# Design review: a helical minibinder against a DUF7704 protein

The starting design is a 94-residue helical minibinder, modelled against a DUF7704 domain-containing protein from Sordariomycetes.

Target sequence: MAPAHLTFRLPLAYRLFFLFLEPISALVGAFYTHFRQQRYLELLDTATAPAQVPRGTAVAMSQLANMYFFFAINEALVLRSTRDLRVWRSVLLVLLIADFGHLYSMKELGPAIYYNVTGWNAGDIGNVPWVYAGATLRMCFLAGVGL

Starting design: SKEEKKEEQEEFLEKLLSLSDEAVDVAVDGLLSGDIDGALDRLESLLDEAMAAVDKAAAENPDDPFFGSFASLMKHWGPPLSEAIDVIRERRRQ

A model of the two together, with the target as the first chain:
């Protein structure tokens, strides 16, 4: 476990989001993409959600769930275990690249998904503005804001 | 005061991180000992404790939007996590 005094030295926003909130959100993502696949697809695109998740889709979604789980444990455990900002920068840079890849994948839902704030459902909140918040905090950290 | 607000926010973060550190220990110990049901019970208790701490902090600091905003975020992320624990329990009974 990371010593408590290491978490005190960074600004609160970085510690709270990267060490607590984001790992939780990733675990929730892993739960839905593996155990609630039908619901996940309904939240993602209601109009095309199938009545039954096809087998190939289920396997691909479980692989996505594995990557969400990996993301959650890697972020929470690695960042808690070190005071070395080079490690923090490396982890956060990798995740920032993943943020852009994630957001790019959302283009298949049409451009409105990125800004239709009144139409976002609970799944959209996790996939879009939540990712905006994470990417923003990662860019701030990498730029040295508050360090 | 501003120092008092910062101190309250830091205490809140340390409480949450402490609960999550214990959650990791409970999960690892459950896997190694084979007491998965005991681990799930404790994880649920820790989640309840975390949610109670969030609600308490928001109630005690109504003029600090940090705590209210955080409570709103946990209303979004907390219930699915509780559901995940329940699903794992049900799968073990089958």
């Amino acid at each position: 476990m990371a010593p408590a005094h290491l978490t005190f030295r960074l600004p609160l926003a970085y510690r709270l989001f990267f060490l607590f909130l984001e790992p939780i959100s990733a675990l929730v993502g892993a739960f839905y993409t593996h155990f609630r696949q039908q619901r996940y697809l309904e939240l993602l695109d209601t109009a095309t959600a199938p009545a039954q998740v096809p087998r190939g889709t289920a396997v691909a979604m479980s692989q996505l769930a594995n990557m969400y789980f990996f993301f959650a444990i890697n972020e929470a455990l690695v960042l808690r275990s070190t005071r070395d900002l080079r490690v923090w920068r490396s982890v956060l840079l990798v995740l920032l690249i993943a943020d852009f890849g994630h957001l790019y994948s959302m283009k298949e839902l049409g451009p409105a998904i990125y800004y239709n704030v009144t139409g976002w459902n609970a799944g959209d909140i996790g996939n879009v503005p939540w990712v905006y918040a994470g990417a923003t905090l990662r860019m701030c950290f990498l730029a040295g804001v508050g360090l | 005061s501003k120092e008092e607000k910062k101190e309250e926010q830091e205490e809140f973060l340390e409480k949450l991180l402490s609960l999550s550190d214990e959650a990791v220990d409970v999960a690892v110990d459950g896997l190694l000992s084979g007491d998965i049901d005991g681990a799930l019970d404790r994880l649920e208790s820790l989640l309840d404790e975390a949610m109670a701490a969030v609600d308490k902090a928001a109630a005690e600091n109504p003029d600090d939007p940090f705590f209210g905003s955080f409570a709103s975020l946990m209303k979004h992320w907390g219930p699915p996590l509780s559901e995940a624990i329940d699903v794992i329990r049900e799968r073990r009974r089958q």

The binder lays its first and third helices against a largely helical, hydrophobic surface. Helix 1 meets the target's Leu12, Leu16, Leu19 and Phe20 and forms salt bridges with its Arg15 and Arg80. Helix 3 runs from the target's Leu12 to its Phe35.

All structures and outcomes here come from computational prediction, with nothing measured in a laboratory. Each trial mutates the parent sequence, meaning the best design so far, and is compared with it.

## 1. Pro80→Ser

The binder's Pro80, in helix 3, rests against the target's Val28 and Tyr32. Serine is predicted to be tolerated, with no real gain, so the parent sequence stays. Ser80 keeps Val28 but loses Tyr32, suggesting that the proline ring is dispensable.

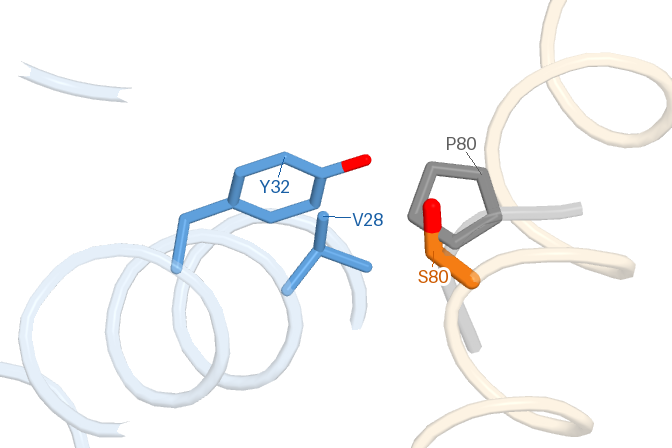
Pro80→Ser beside Val28 and Tyr32, with the old side chain gray, the new one orange and target residues blue. Only one of the repeated predictions is pictured each time, with dashes for its possible hydrogen bonds; the description keeps to bonds found in a majority of the models.

## 2. Leu16→Trp

In helix 1, the binder's Leu16 touches the target's Phe20. Tryptophan is predicted to impair binding and is dropped. It still reaches Phe20, but nearby contacts rearrange, and binder Glu10 loses its salt bridge to target Arg15. The bulky indole probably shifts how the helix sits.

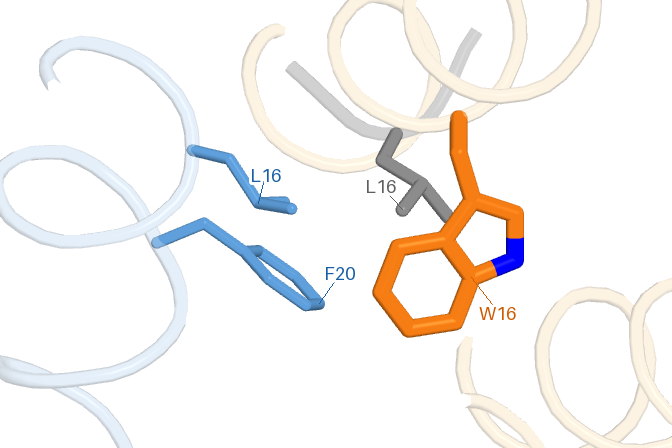
Leu16→Trp with the target's Leu16 and Phe20.

## 3. Leu81→Phe

The binder's Leu81, in helix 3, lies against the target's Ile24 and Leu27. The phenylalanine variant is expected to be a weaker binder, so leucine remains. The ring keeps both partners and adds target Val28. Extra contact need not mean better fit, and a rigid ring may suit this aliphatic patch poorly.

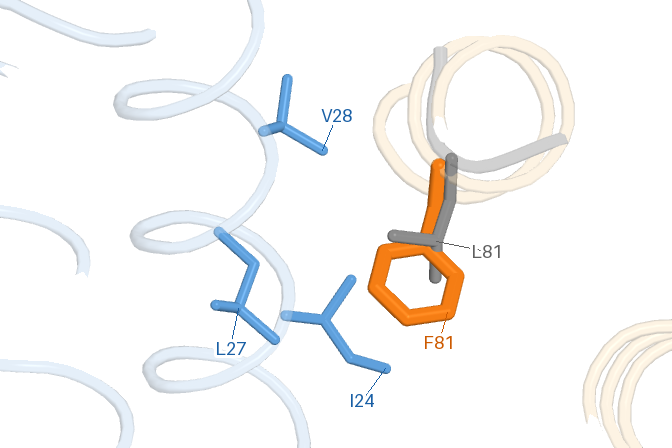
Leu81→Phe with the target's Ile24, Leu27 and Val28.

## 4. Leu17→Ile

Leu17, in the binder's first helix, contacts the target's Leu19. Isoleucine is predicted to diminish binding and is not kept. It only grazes target Leu19 and Arg80. Although the two residues are isomers, isoleucine branches nearer the backbone, which likely leaves its bulk short of the target.

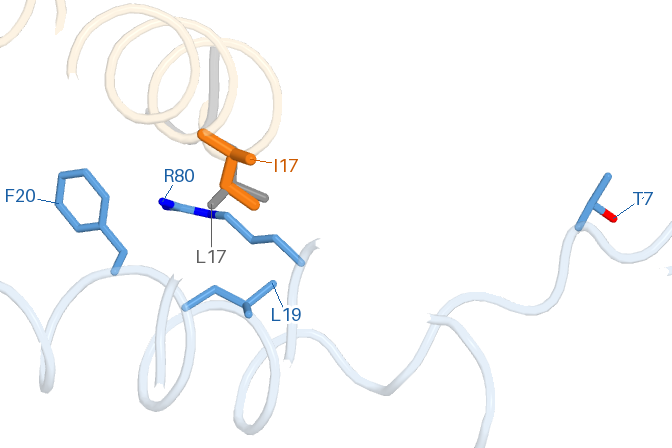
Leu17→Ile with the target's Thr7, Leu19, Phe20 and Arg80.

## 5. Ser20→Gln

The binder's Ser20, in helix 1, touches target Phe20 and hydrogen-bonds to target Arg80. Glutamine is predicted to improve binding and joins the parent sequence.

Gln20 gives up Phe20, keeps the Arg80 bond and adds a hydrogen bond to the backbone of target Leu19. The backbone of binder Leu17 now bonds to Arg80 too. A longer side chain that both donates and accepts hydrogen bonds seems well suited to bridging these polar groups.

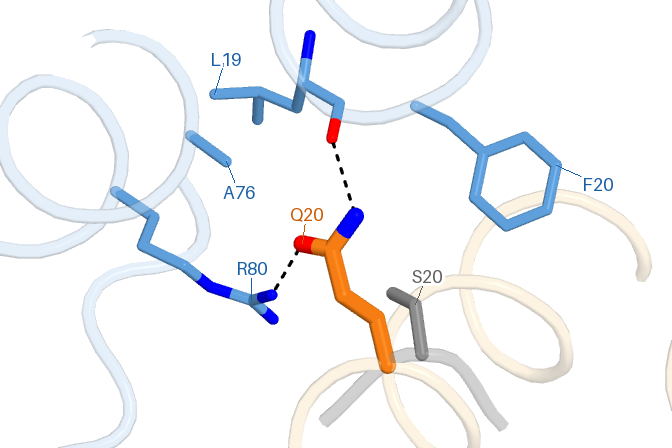
Ser20→Gln with the target's Leu19, Phe20, Ala76 and Arg80.

## 6. Leu81→Phe

With Gln20 in place, binder Leu81 still meets the target's Ile24 and Leu27. The mutation is predicted to be damaging and is discarded. Phe81 adds target Val28, while binder Ile88 loses target Phe35, perhaps because the ring nudges the end of helix 3 away.

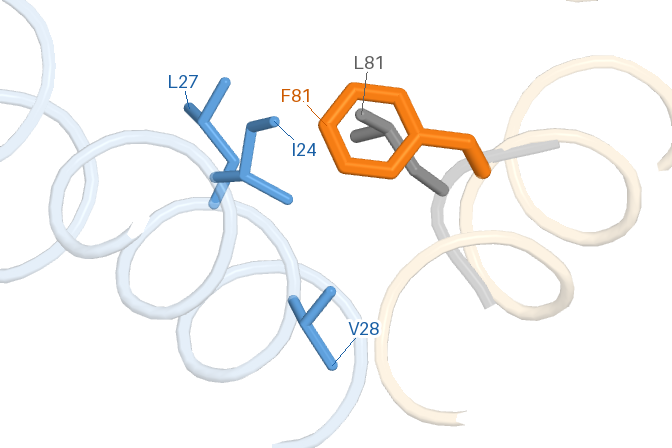
Leu81→Phe beside the target's Ile24, Leu27 and Val28.

## 7. Ala50→Val

Ala50, in the binder's second helix, has no consistent contact with the target. Valine is predicted to boost binding and is carried forward. It reaches target Phe20, although binder Val24 loses target Leu77. The added methyl groups plausibly fill space beside the aromatic ring, bringing helix 2 into the interface.

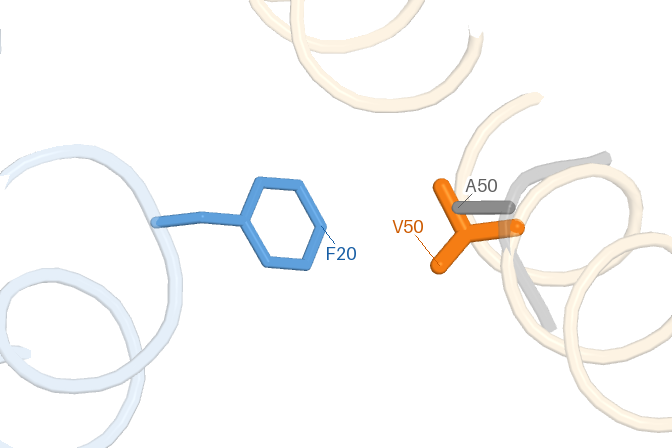
Ala50→Val with the target's Phe20.

## 8. Asp25→Tyr

The binder's Asp25, in helix 1, makes no lasting target contact. Predicted binding is essentially unchanged with tyrosine, and the parent sequence stands. Tyr25 finds no partner either, which probably explains why such different chemistry matters so little.

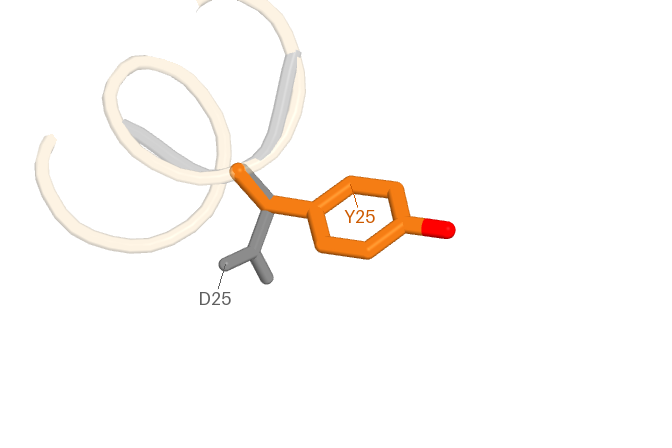
Asp25→Tyr, with no target residue close enough to draw.

## 9. Val87→Tyr

Late in helix 3, binder Val87 sits against the target's Phe31 and Phe35. Tyrosine is predicted to be tolerated without an advantage, so valine is retained. Tyr87 keeps both rings and reaches target Arg36, while binder Glu83 gains a hydrogen bond to target Tyr32. There appears to be room here, but little reward for filling it.

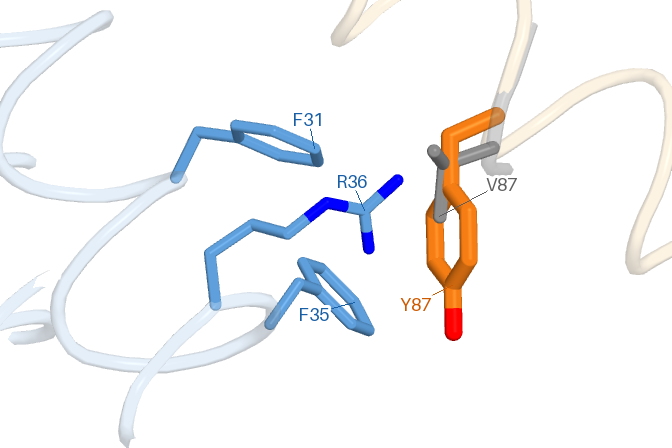
Val87→Tyr with the target's Phe31, Phe35 and Arg36.

## 10. Leu81→Phe

In the parent sequence carrying Gln20 and Val50, binder Leu81 touches the target's Ile24, Leu27 and Val28. Phenylalanine is predicted to impair binding and is set aside. It holds only Leu27, and binder Leu73 and Met74 lose target Leu21 and Ile24, respectively. The salt bridge from binder Glu10 to target Arg9 also disappears, suggesting a disturbance beyond the immediate site.

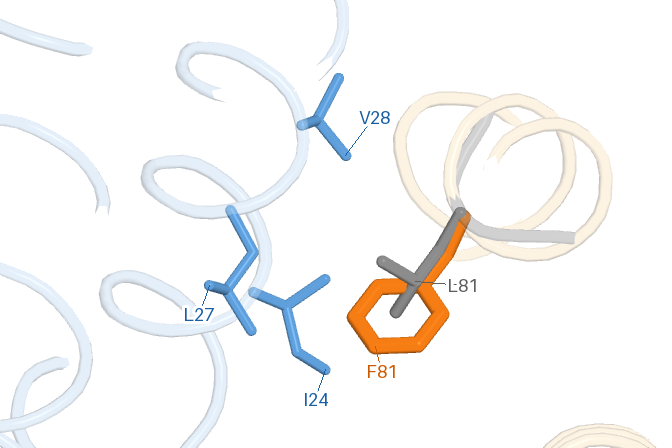
Leu81→Phe near the target's Ile24, Leu27 and Val28.

## 11. His76→Phe

The binder's His76, in helix 3, faces the target's Ala122 and Ile125. This mutation is predicted to be advantageous, and Phe76 enters the parent sequence. Its partners are unchanged, so the benefit probably comes from chemistry: neither target side chain can hydrogen-bond with an imidazole, and a nonpolar ring is easier to bury against them.

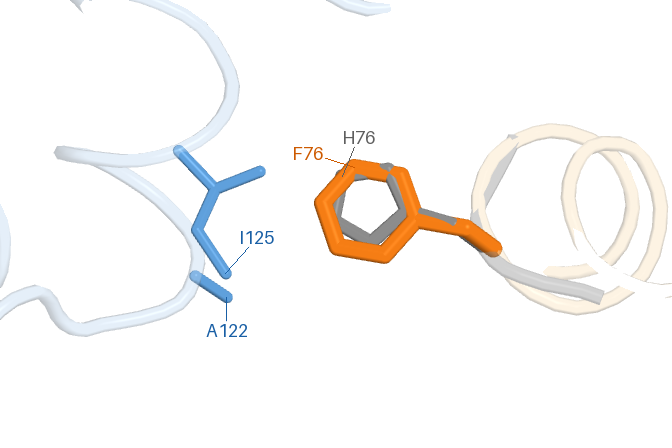
His76→Phe with the target's Ala122 and Ile125.

## 12. Trp77→Ile

Binder Trp77, in helix 3, spans the target's Ser25, Val28, Gly126 and Trp130. The isoleucine variant is expected to be a weaker binder, and tryptophan stays.

Ile77 trades all those partners for target Ile24. Binder Leu73 picks up target Trp130, but binder Val50 loses target Phe20. The small serine and glycine likely leave a hollow that a broad indole fills and isoleucine cannot.

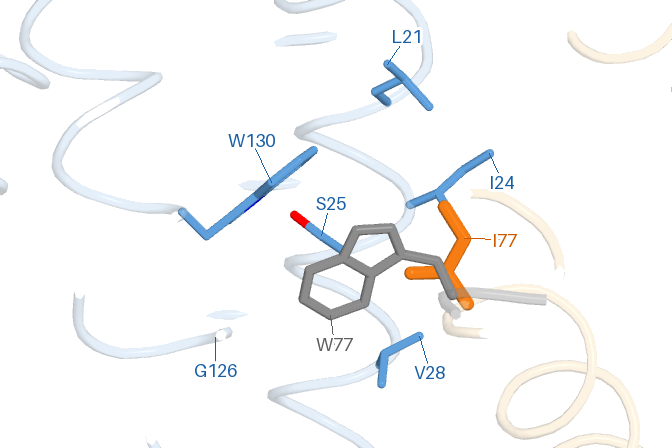
Trp77→Ile with the target's Leu21, Ile24, Ser25, Val28, Gly126 and Trp130.

## 13. Leu81→Phe

With Phe76 now present, binder Leu81 contacts the target's Ile24 and Leu27. The substitution is predicted to diminish binding and is not adopted. Phe81 keeps Leu27 and exchanges Ile24 for Val28. Its contacts vary between backgrounds while the penalty persists, which points to a shape mismatch rather than any particular lost contact.

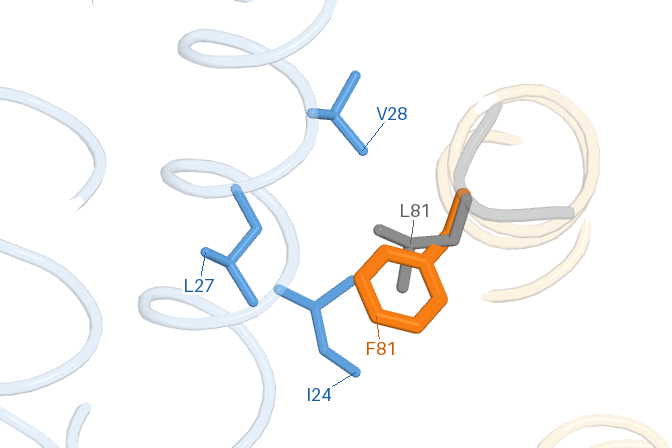
Leu81→Phe alongside the target's Ile24, Leu27 and Val28.

## 14. Glu7→Lys

Glu7, early in the binder's first helix, does not consistently touch the target. Lysine is predicted to leave binding about the same, so the parent sequence keeps glutamate. Lys7 also stays clear of the target, presumably too far away for the charge reversal to matter.

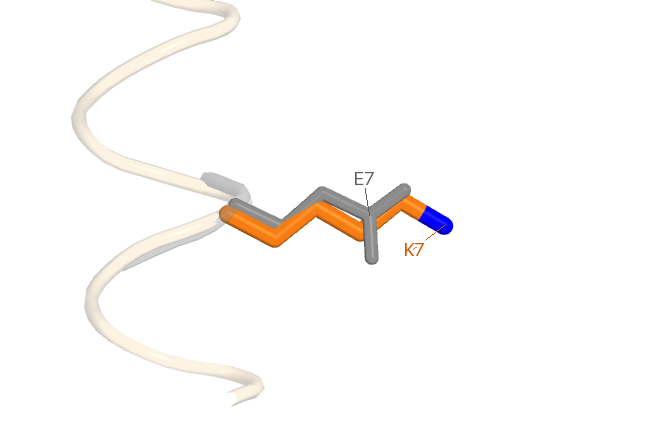
Glu7→Lys, with no target residue near enough to show.

## 15. Ile88→Lys

Near the end of helix 3, binder Ile88 leans on the target's Phe35. Lysine is predicted to be damaging and is left out. It still touches Phe35, but a flexible, charged chain probably covers the ring less well than a compact hydrophobic one.

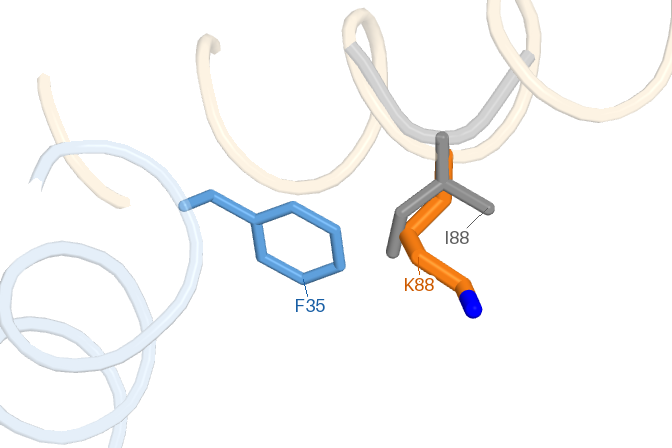
Ile88→Lys with the target's Phe35.

## 16. Gln9→Val

The binder's Gln9, in helix 1, contacts the target's Leu12. Valine is predicted to impair binding, so glutamine remains. Val9 retains Leu12; elsewhere, binder Val24 regains target Leu77, and binder Leu17 stops resting against target Arg80. These contacts offer no clear explanation, though valine's lower helix propensity could contribute.

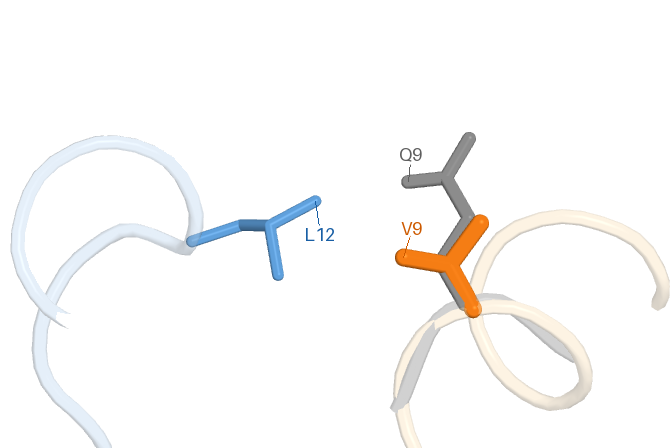
Gln9→Val with the target's Leu12.

## The final design

The best design carries Ser20→Gln/Ala50→Val/His76→Phe. It is predicted to bind far better than the starting design, and its interface is modelled with confidence.

Final sequence: SKEEKKEEQEEFLEKLLSLQDEAVDVAVDGLLSGDIDGALDRLESLLDEVMAAVDKAAAENPDDPFFGSFASLMKFWGPPLSEAIDVIRERRRQ

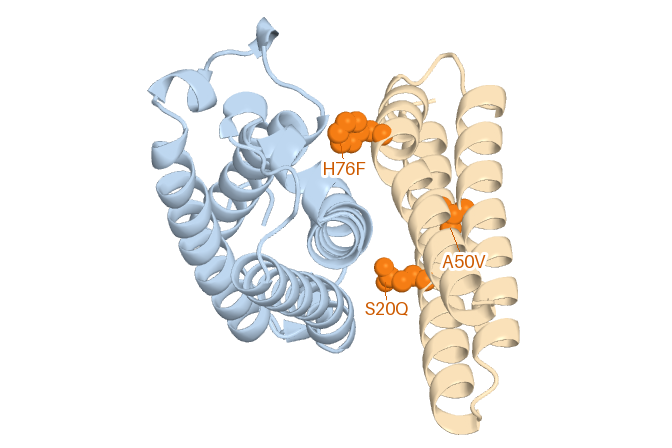
The final complex, with the target pale blue, the binder pale orange and side chains that differ from the start as orange spheres.

## What this target wants

The predictions favor closely fitted hydrophobic side chains along helix 3. Binder position 77 suits tryptophan, between target Ser25, Val28, Gly126 and Trp130. Position 76 prefers a nonpolar ring against target Ala122 and Ile125, position 81 leucine against Ile24 and Leu27, and position 88 isoleucine against Phe35.

Around target Phe20 and Leu19, they favor moderate aliphatic residues: binder Leu16, Leu17 and Val50. Binder Phe66, Phe70 and Met74 also line the interface but are untested. Target Arg80 is best met with polar groups, with binder Gln20 bridging it to the target's Leu19 backbone. Binder Asp21, Glu10, Glu14 and Glu83, also untested, supply salt bridges to the target's arginines.

The predictions argue against aromatic bulk at binder positions 16 and 81, β-branched replacements at 9, 17 and 77, and lysine at 88. Positions 7, 25, 80 and 87 accept the substitutions tried, without a predicted gain.